Client: The target is protein archease from Thermoproteota: MQCGGWMHEEHTADVLVIAYGRTLEEAFENAARGVYEVVTDTSRVEPRRRVDASIEGIDLENLLYRFIENLIAYTDSEGLVFGLFRVCKIECNGESCSIVASAWGEEFDPSRHEHRTIVKAMTYADMEIKEENGCWRVQFVVDI

The starting minibinder is: GIIEALEELKEELGRQLEAIEARYPKISRMPKDTRAKYKRIYKKHAHVPHRLRKEQKAAARRRQ

Modelled complex:
């Protein structure tokens, strides 16, 4: 088993994103990368613009939902695609969870970027966040 | 039909979320019972678009 990275699986007509990390922060980073690999080849996305996020969620699952939705919202509203992700901190207590993160990318440019698939929405479908043997696994379905 | 019912549900749940968020902009300051209710409503609301797309795809297949 690799502890790191991301992968996709077919889920009816949508995509199941699966991501791993040695820390929860790393797993969230790889989850975000996995989402944007549905959209384009992230290795061709230059880090021209930085966006920052400080997000509060109800629990860890809701935090993941909001984190990914926040990135998709930039793509929907500004045409940004991202290729580099840094999750600085994820903290949870009995009242809420929070994340501080940054993403880097640029406006999608059809002359330089592969046009794969539009991610229409983040979902709770098949969402799991768990740690086993020192490795975090994060999975969820995105609607295309 | 089911599609119209899901659209109405989404709007109703959205209004409920907005009301709670207007009163409690920070989740950490929500009373415990309010936070539990907000969590249930949020999850239901977030799931509706996924159900809508599945129902729309199923309806398209039946017309073939």

Consultant: All structures and binding changes here are computational predictions, not experimental observations.

Client: Does binding get better or worse with Y38I and H50Y? Binder Y38 touches target I58 and hydrogen-bonds to R66; binder H50 rests against target T123, A125 and D143, hydrogen-bonding to the last.

Consultant: Far worse, the prediction says. No reliable bound arrangement emerges. Lost hydrogen bonds may contribute, but neither mutation can be singled out.

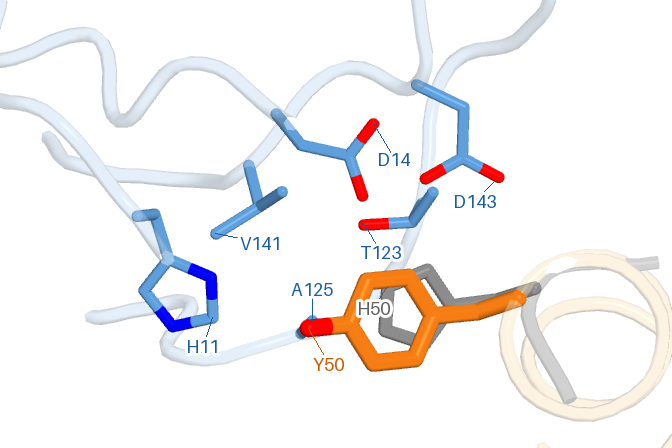
H50Y overlaid on the earlier pose, with the old side chain gray, the new orange, and target residues including T123, A125 and D143 blue. Throughout, dashed lines are the polar contacts of just the one model drawn; the text follows the consensus of the predictions, so the two can differ.

Client: Does S28K with R35G retain, exceed or fall short of the binding of the template, the best design so far? Binder S28 hydrogen-bonds to target E56, and binder R35 to target E95's backbone.

Consultant: It is predicted to fall short. K28 keeps only the backbone bond to E56 and G35 loses contact, so the missing side-chain bonds probably matter.

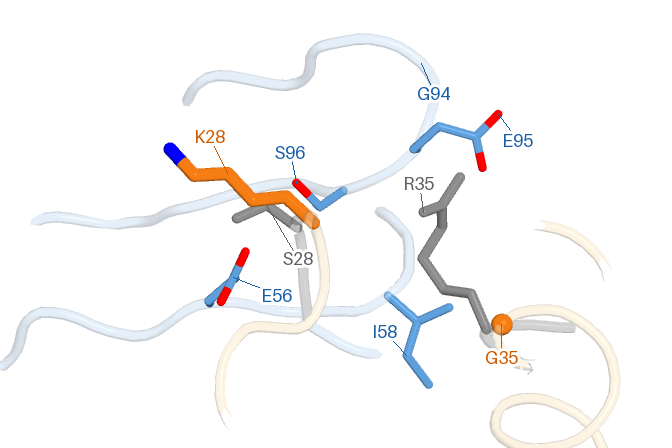
S28K and R35G with target E56, I58 and E95.

Client: Do K26R and K54S sacrifice binding strength? Binder K26, in the loop, grazes target E56; binder K54, in helix 2, has no lasting contact.

Consultant: Yes, a great deal of predicted strength. The mutant finds no convincing placement, which those sparse contacts don't explain.

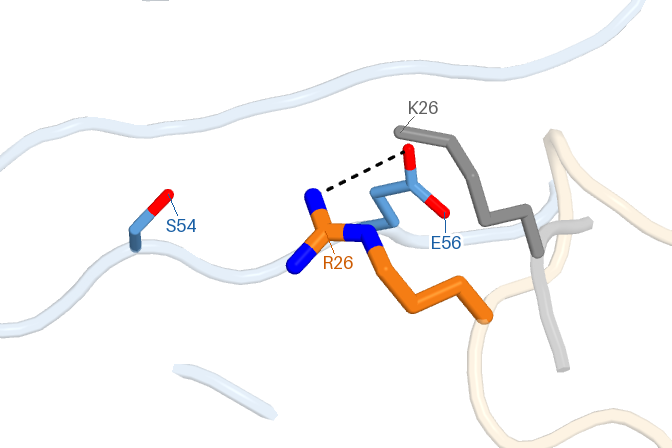
K26R with target S54 and E56.

Client: Are Y42F and H47D, in helix 2, likely to hurt? Binder Y42 lies against target I58, Y65 and R66; binder H47 has no regular partner.

Consultant: No, they are predicted to help, and this becomes the template. F42 keeps those neighbours and adds target Y124, while D47 makes no firm contact. Extra aromatic packing or the added negative charge could be responsible.

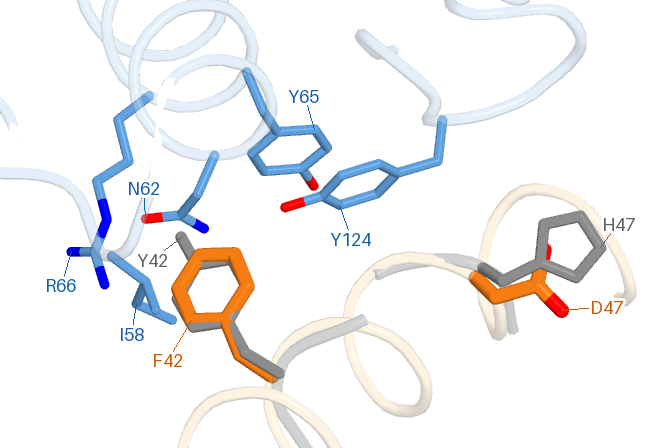
Y42F and H47D with target I58, Y65, R66 and Y124.

Client: Stronger or weaker with I27L and K57E? Binder I27 nestles against target E56, G57 and I58, with a backbone hydrogen bond to E56; binder K57 forms a salt bridge with target D14.

Consultant: Much weaker, as modelled. L27 still packs but loses the backbone bond, and E57 only brushes target A13. An acid replacing the lysine plausibly repels D14, and leucine may seat the loop differently.

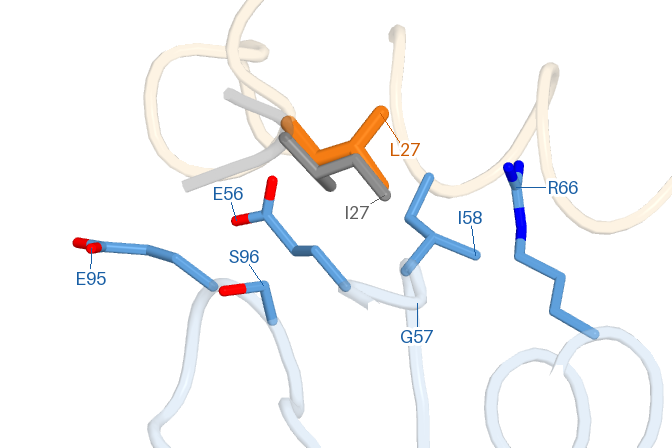
I27L with target E56, G57 and I58.

Client: Does binding get worse or better with K26H and R35H? Binder K26 skims target E56, and binder R35 bonds to target E95's backbone.

Consultant: Neither, by prediction, so the template stays. H26 still skims E56. H35 touches target I58 and E95 and bonds to I58's backbone, apparently trading one hydrogen bond for another.

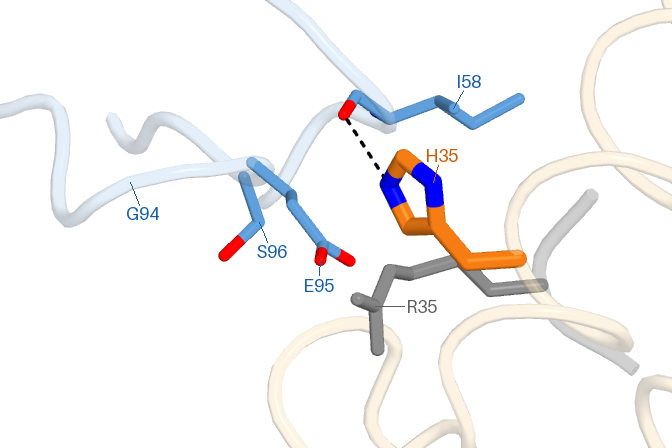
R35H with target I58, G94 and E95.

Client: Does I27K with K43L retain the template's binding? Binder I27 sits along target E56 to I58, and binder K43 leans on target Y124.

Consultant: It falls far short in the prediction, with no dependable pose. Burying a charge in place of isoleucine could be costly, though K43L may contribute.

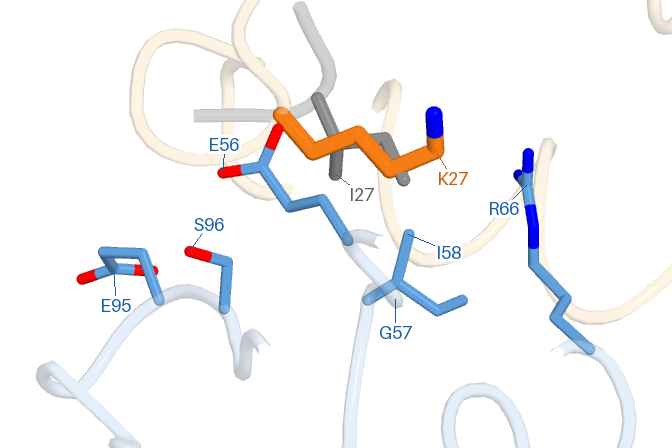
I27K with target E56, G57 and I58.

Client: Do A36K and D47E sacrifice strength? Neither original binder residue steadily touches the target.

Consultant: No, predicted strength is preserved, and the template is unchanged. Neither replacement engages the target, which probably explains the tolerance.

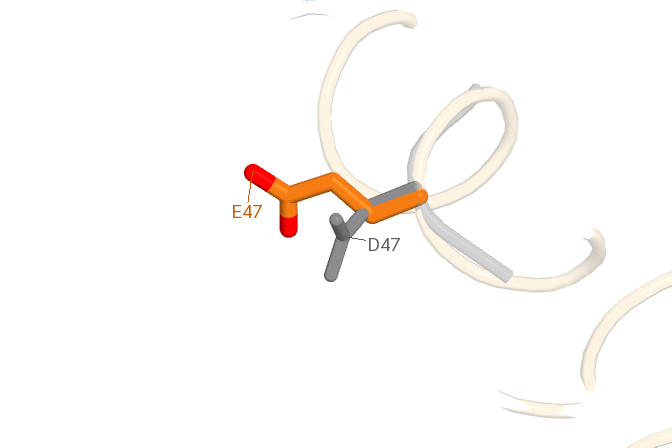
D47E, with no target residue close enough to draw.

Client: Would K26S and I27L hurt? Binder K26 grazes target E56, while binder I27 fits against target E56, G57 and I58.

Consultant: Yes, predicted binding suffers badly. L27 keeps its contacts, but binder S28 loses a hydrogen bond to E56, and binder F42 and H50 lose packing on target I58 and T123, respectively. Both I27L mutants share these losses, suggesting that isoleucine's shape helps align the whole interface.

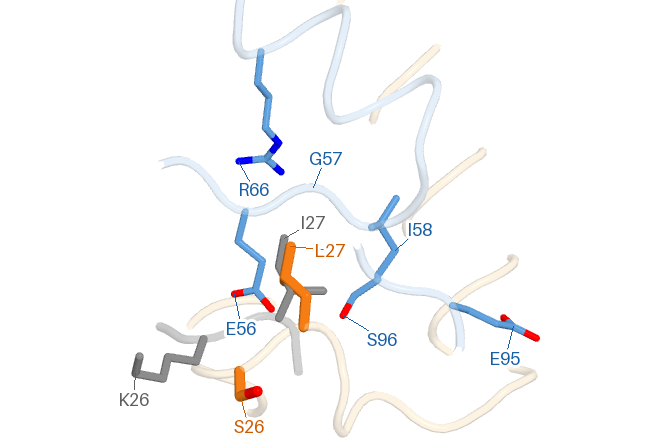
I27L and K26S with target E56, G57 and I58.

Client: Pick the word for A46I with R53M: stronger or weaker? Binder A46 meets target Y65 and Y124; binder R53 touches target K120 and salt-bridges D143.

Consultant: Far weaker is the prediction, without a credible complex. Isoleucine may crowd the tyrosines, and methionine cannot form the salt bridge.

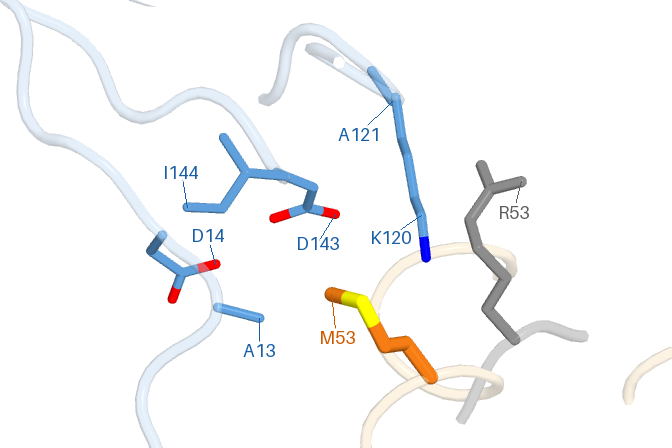
R53M with target D14, K120 and D143.

Client: Does binding get worse or better with H50Y and K57R? Binder H50 hydrogen-bonds to target D143, and binder K57 pairs with target D14.

Consultant: Worse, as computed. The partners swap: Y50 bonds to D14, and R57 bridges to D143. The larger ring may suit this acidic patch less well, though its effect isn't isolated.

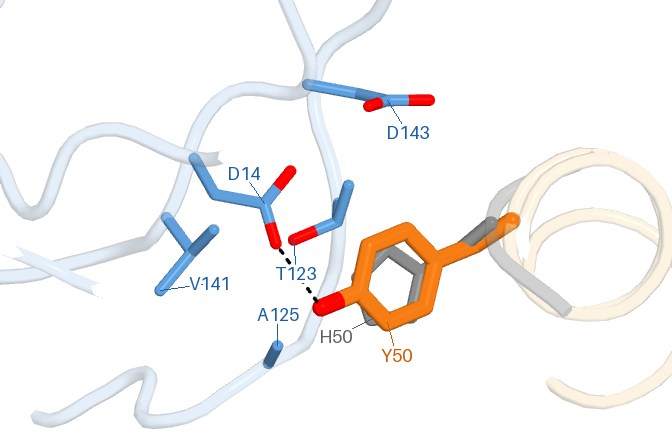
H50Y with target D14, T123, A125 and D143.

Client: Does I27V with H50N match, exceed or trail the template? Binder I27 covers target E56 to I58; binder H50 covers target T123, A125 and D143.

Consultant: Its predicted binding trails far behind, with no trustworthy placement. Both side chains shrink, possibly leaving two patches underpacked.

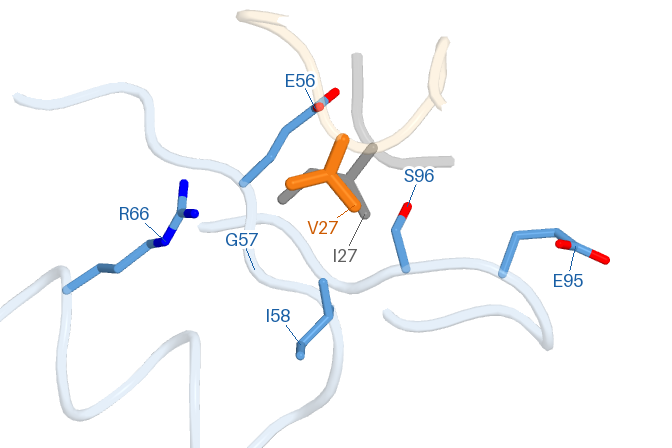
I27V with target E56, G57 and I58.

Client: Do F42Y and P49Q cost binding strength? Binder F42 contacts target I58, Y65, R66 and Y124; binder P49 hardly reaches target D143.

Consultant: No, predicted strength improves, making this the template. Y42 gives up Y124, Q49 brushes Y65, and binder K57 gains a bond to target I144's backbone. Removing proline may steady helix 2. The ring's contact with Y124 appears dispensable.

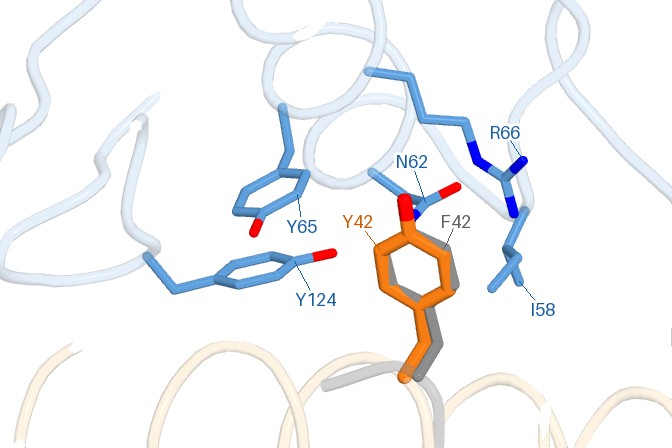
F42Y with target I58, Y65, R66 and Y124.

Client: Are E8R, in helix 1, and K44H, in helix 2, likely to hurt? Neither original residue has a lasting target contact.

Consultant: No, they are expected to help, and both join the template. Neither new residue holds a contact either, so contacts don't explain the gain.

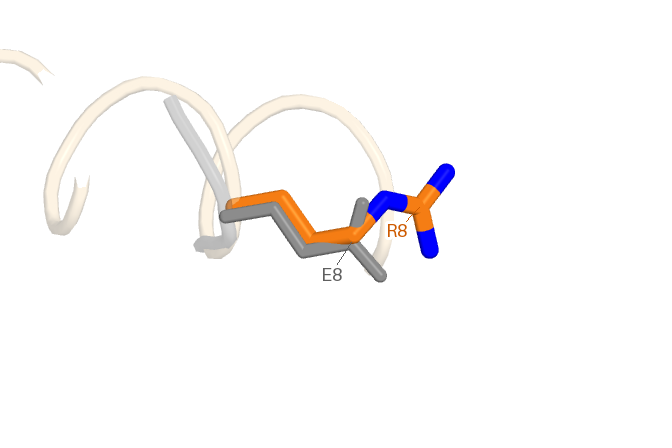
E8R, with no target residue near enough to show.

Client: Stronger or weaker with D47Q and H50K? Binder D47 just reaches target Y124; binder H50 lies on target T123 and A125 and bonds to D143.

Consultant: Much weaker, by prediction. The binder shifts, K50 moves against Y124, Q47 has no partner, and binder Y38 loses its bond to target R66. Positive charge seems a poor substitute for histidine's compact ring, though D47Q may share the blame.

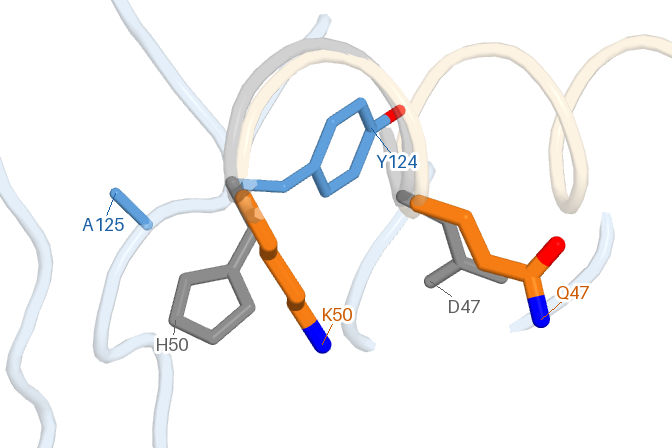
H50K and D47Q with target Y124 and A125, the old binder overlaid on the new pose.

Client: Better or worse with D47P and K57L? Binder D47 grazes target Y124; binder K57 bridges to target D14 and bonds to the backbones of A13 and I144.

Consultant: Far worse, as modelled. Neither replacement holds the target, the binder repositions, and its K39 loses a salt bridge to target D59. Proline may distort the helix, while leucine cannot supply lysine's polar bonds.

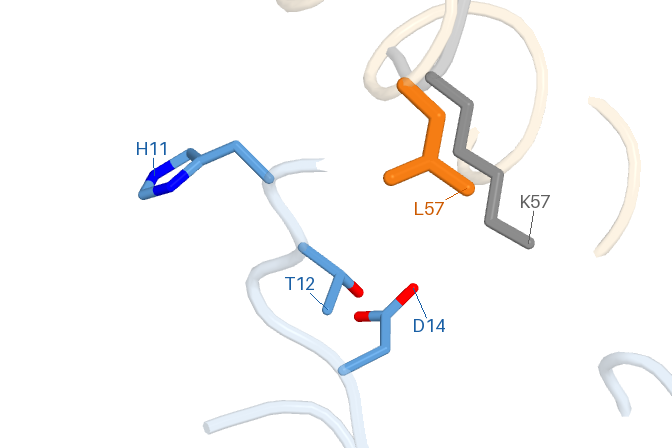
K57L with target H11, T12 and D14, the old binder overlaid on the new pose.

Client: Does R35H with R53H retain the template's binding? Binder R35 bonds to the backbones of target G94 and E95; binder R53 salt-bridges target D143.

Consultant: It is predicted to retain it, and the template stays. H35 bonds to target I58's backbone, while H53 touches D143 and bonds to target D14. These new bonds plausibly offset the lost ones.

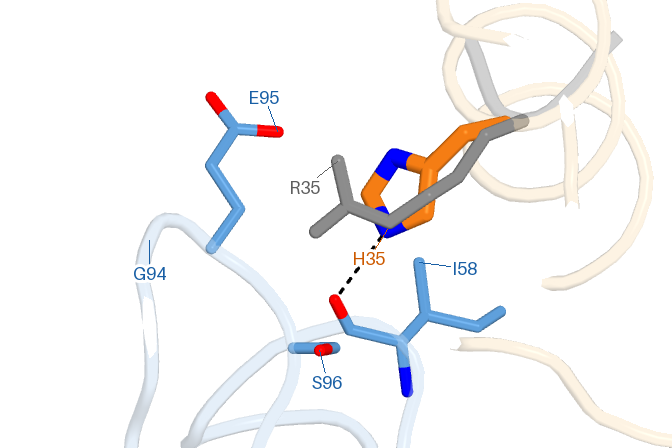
R35H with target I58, G94 and E95.

Client: Which design is best overall?

Consultant: The one carrying E8R, K44H, H47D and P49Q, with Y42 restored, is predicted to bind far better than the start: GIIEALERLKEELGRQLEAIEARYPKISRMPKDTRAKYKRIYKHHADVQHRLRKEQKAAARRRQ

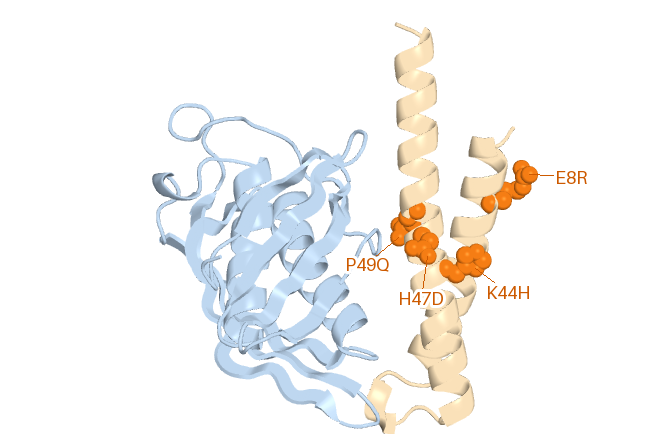
The final complex, target pale blue and binder pale orange, with E8R, K44H, H47D and P49Q as orange spheres.

Client: What does this target want from a binder?

Consultant: The predictions favor keeping the original contact residues, since the retained mutations all lie outside that set. Mutations come in pairs here, so individual preferences are inferences.

In the binder's loop, the predictions favor isoleucine at 27 against target E56 to I58, and serine at 28 bonding to E56. In helix 2, position 35 suits a hydrogen-bond donor, arginine or histidine. Binder Y38 and either tyrosine or phenylalanine at 42 cover the target's I58, Y65 and R66 patch, while binder K39 pairs with target D59. Binder K43 and a small A46 meet target Y124. The target's acidic D14 and D143 are best served by histidine at 50, arginine or histidine at 53, and lysine at 57.

The predictions argue against replacing binder I27 or H50, even with similar residues, against glycine at 35, an acidic or hydrophobic residue at 57, and probably against bulk at 46 or proline within helix 2.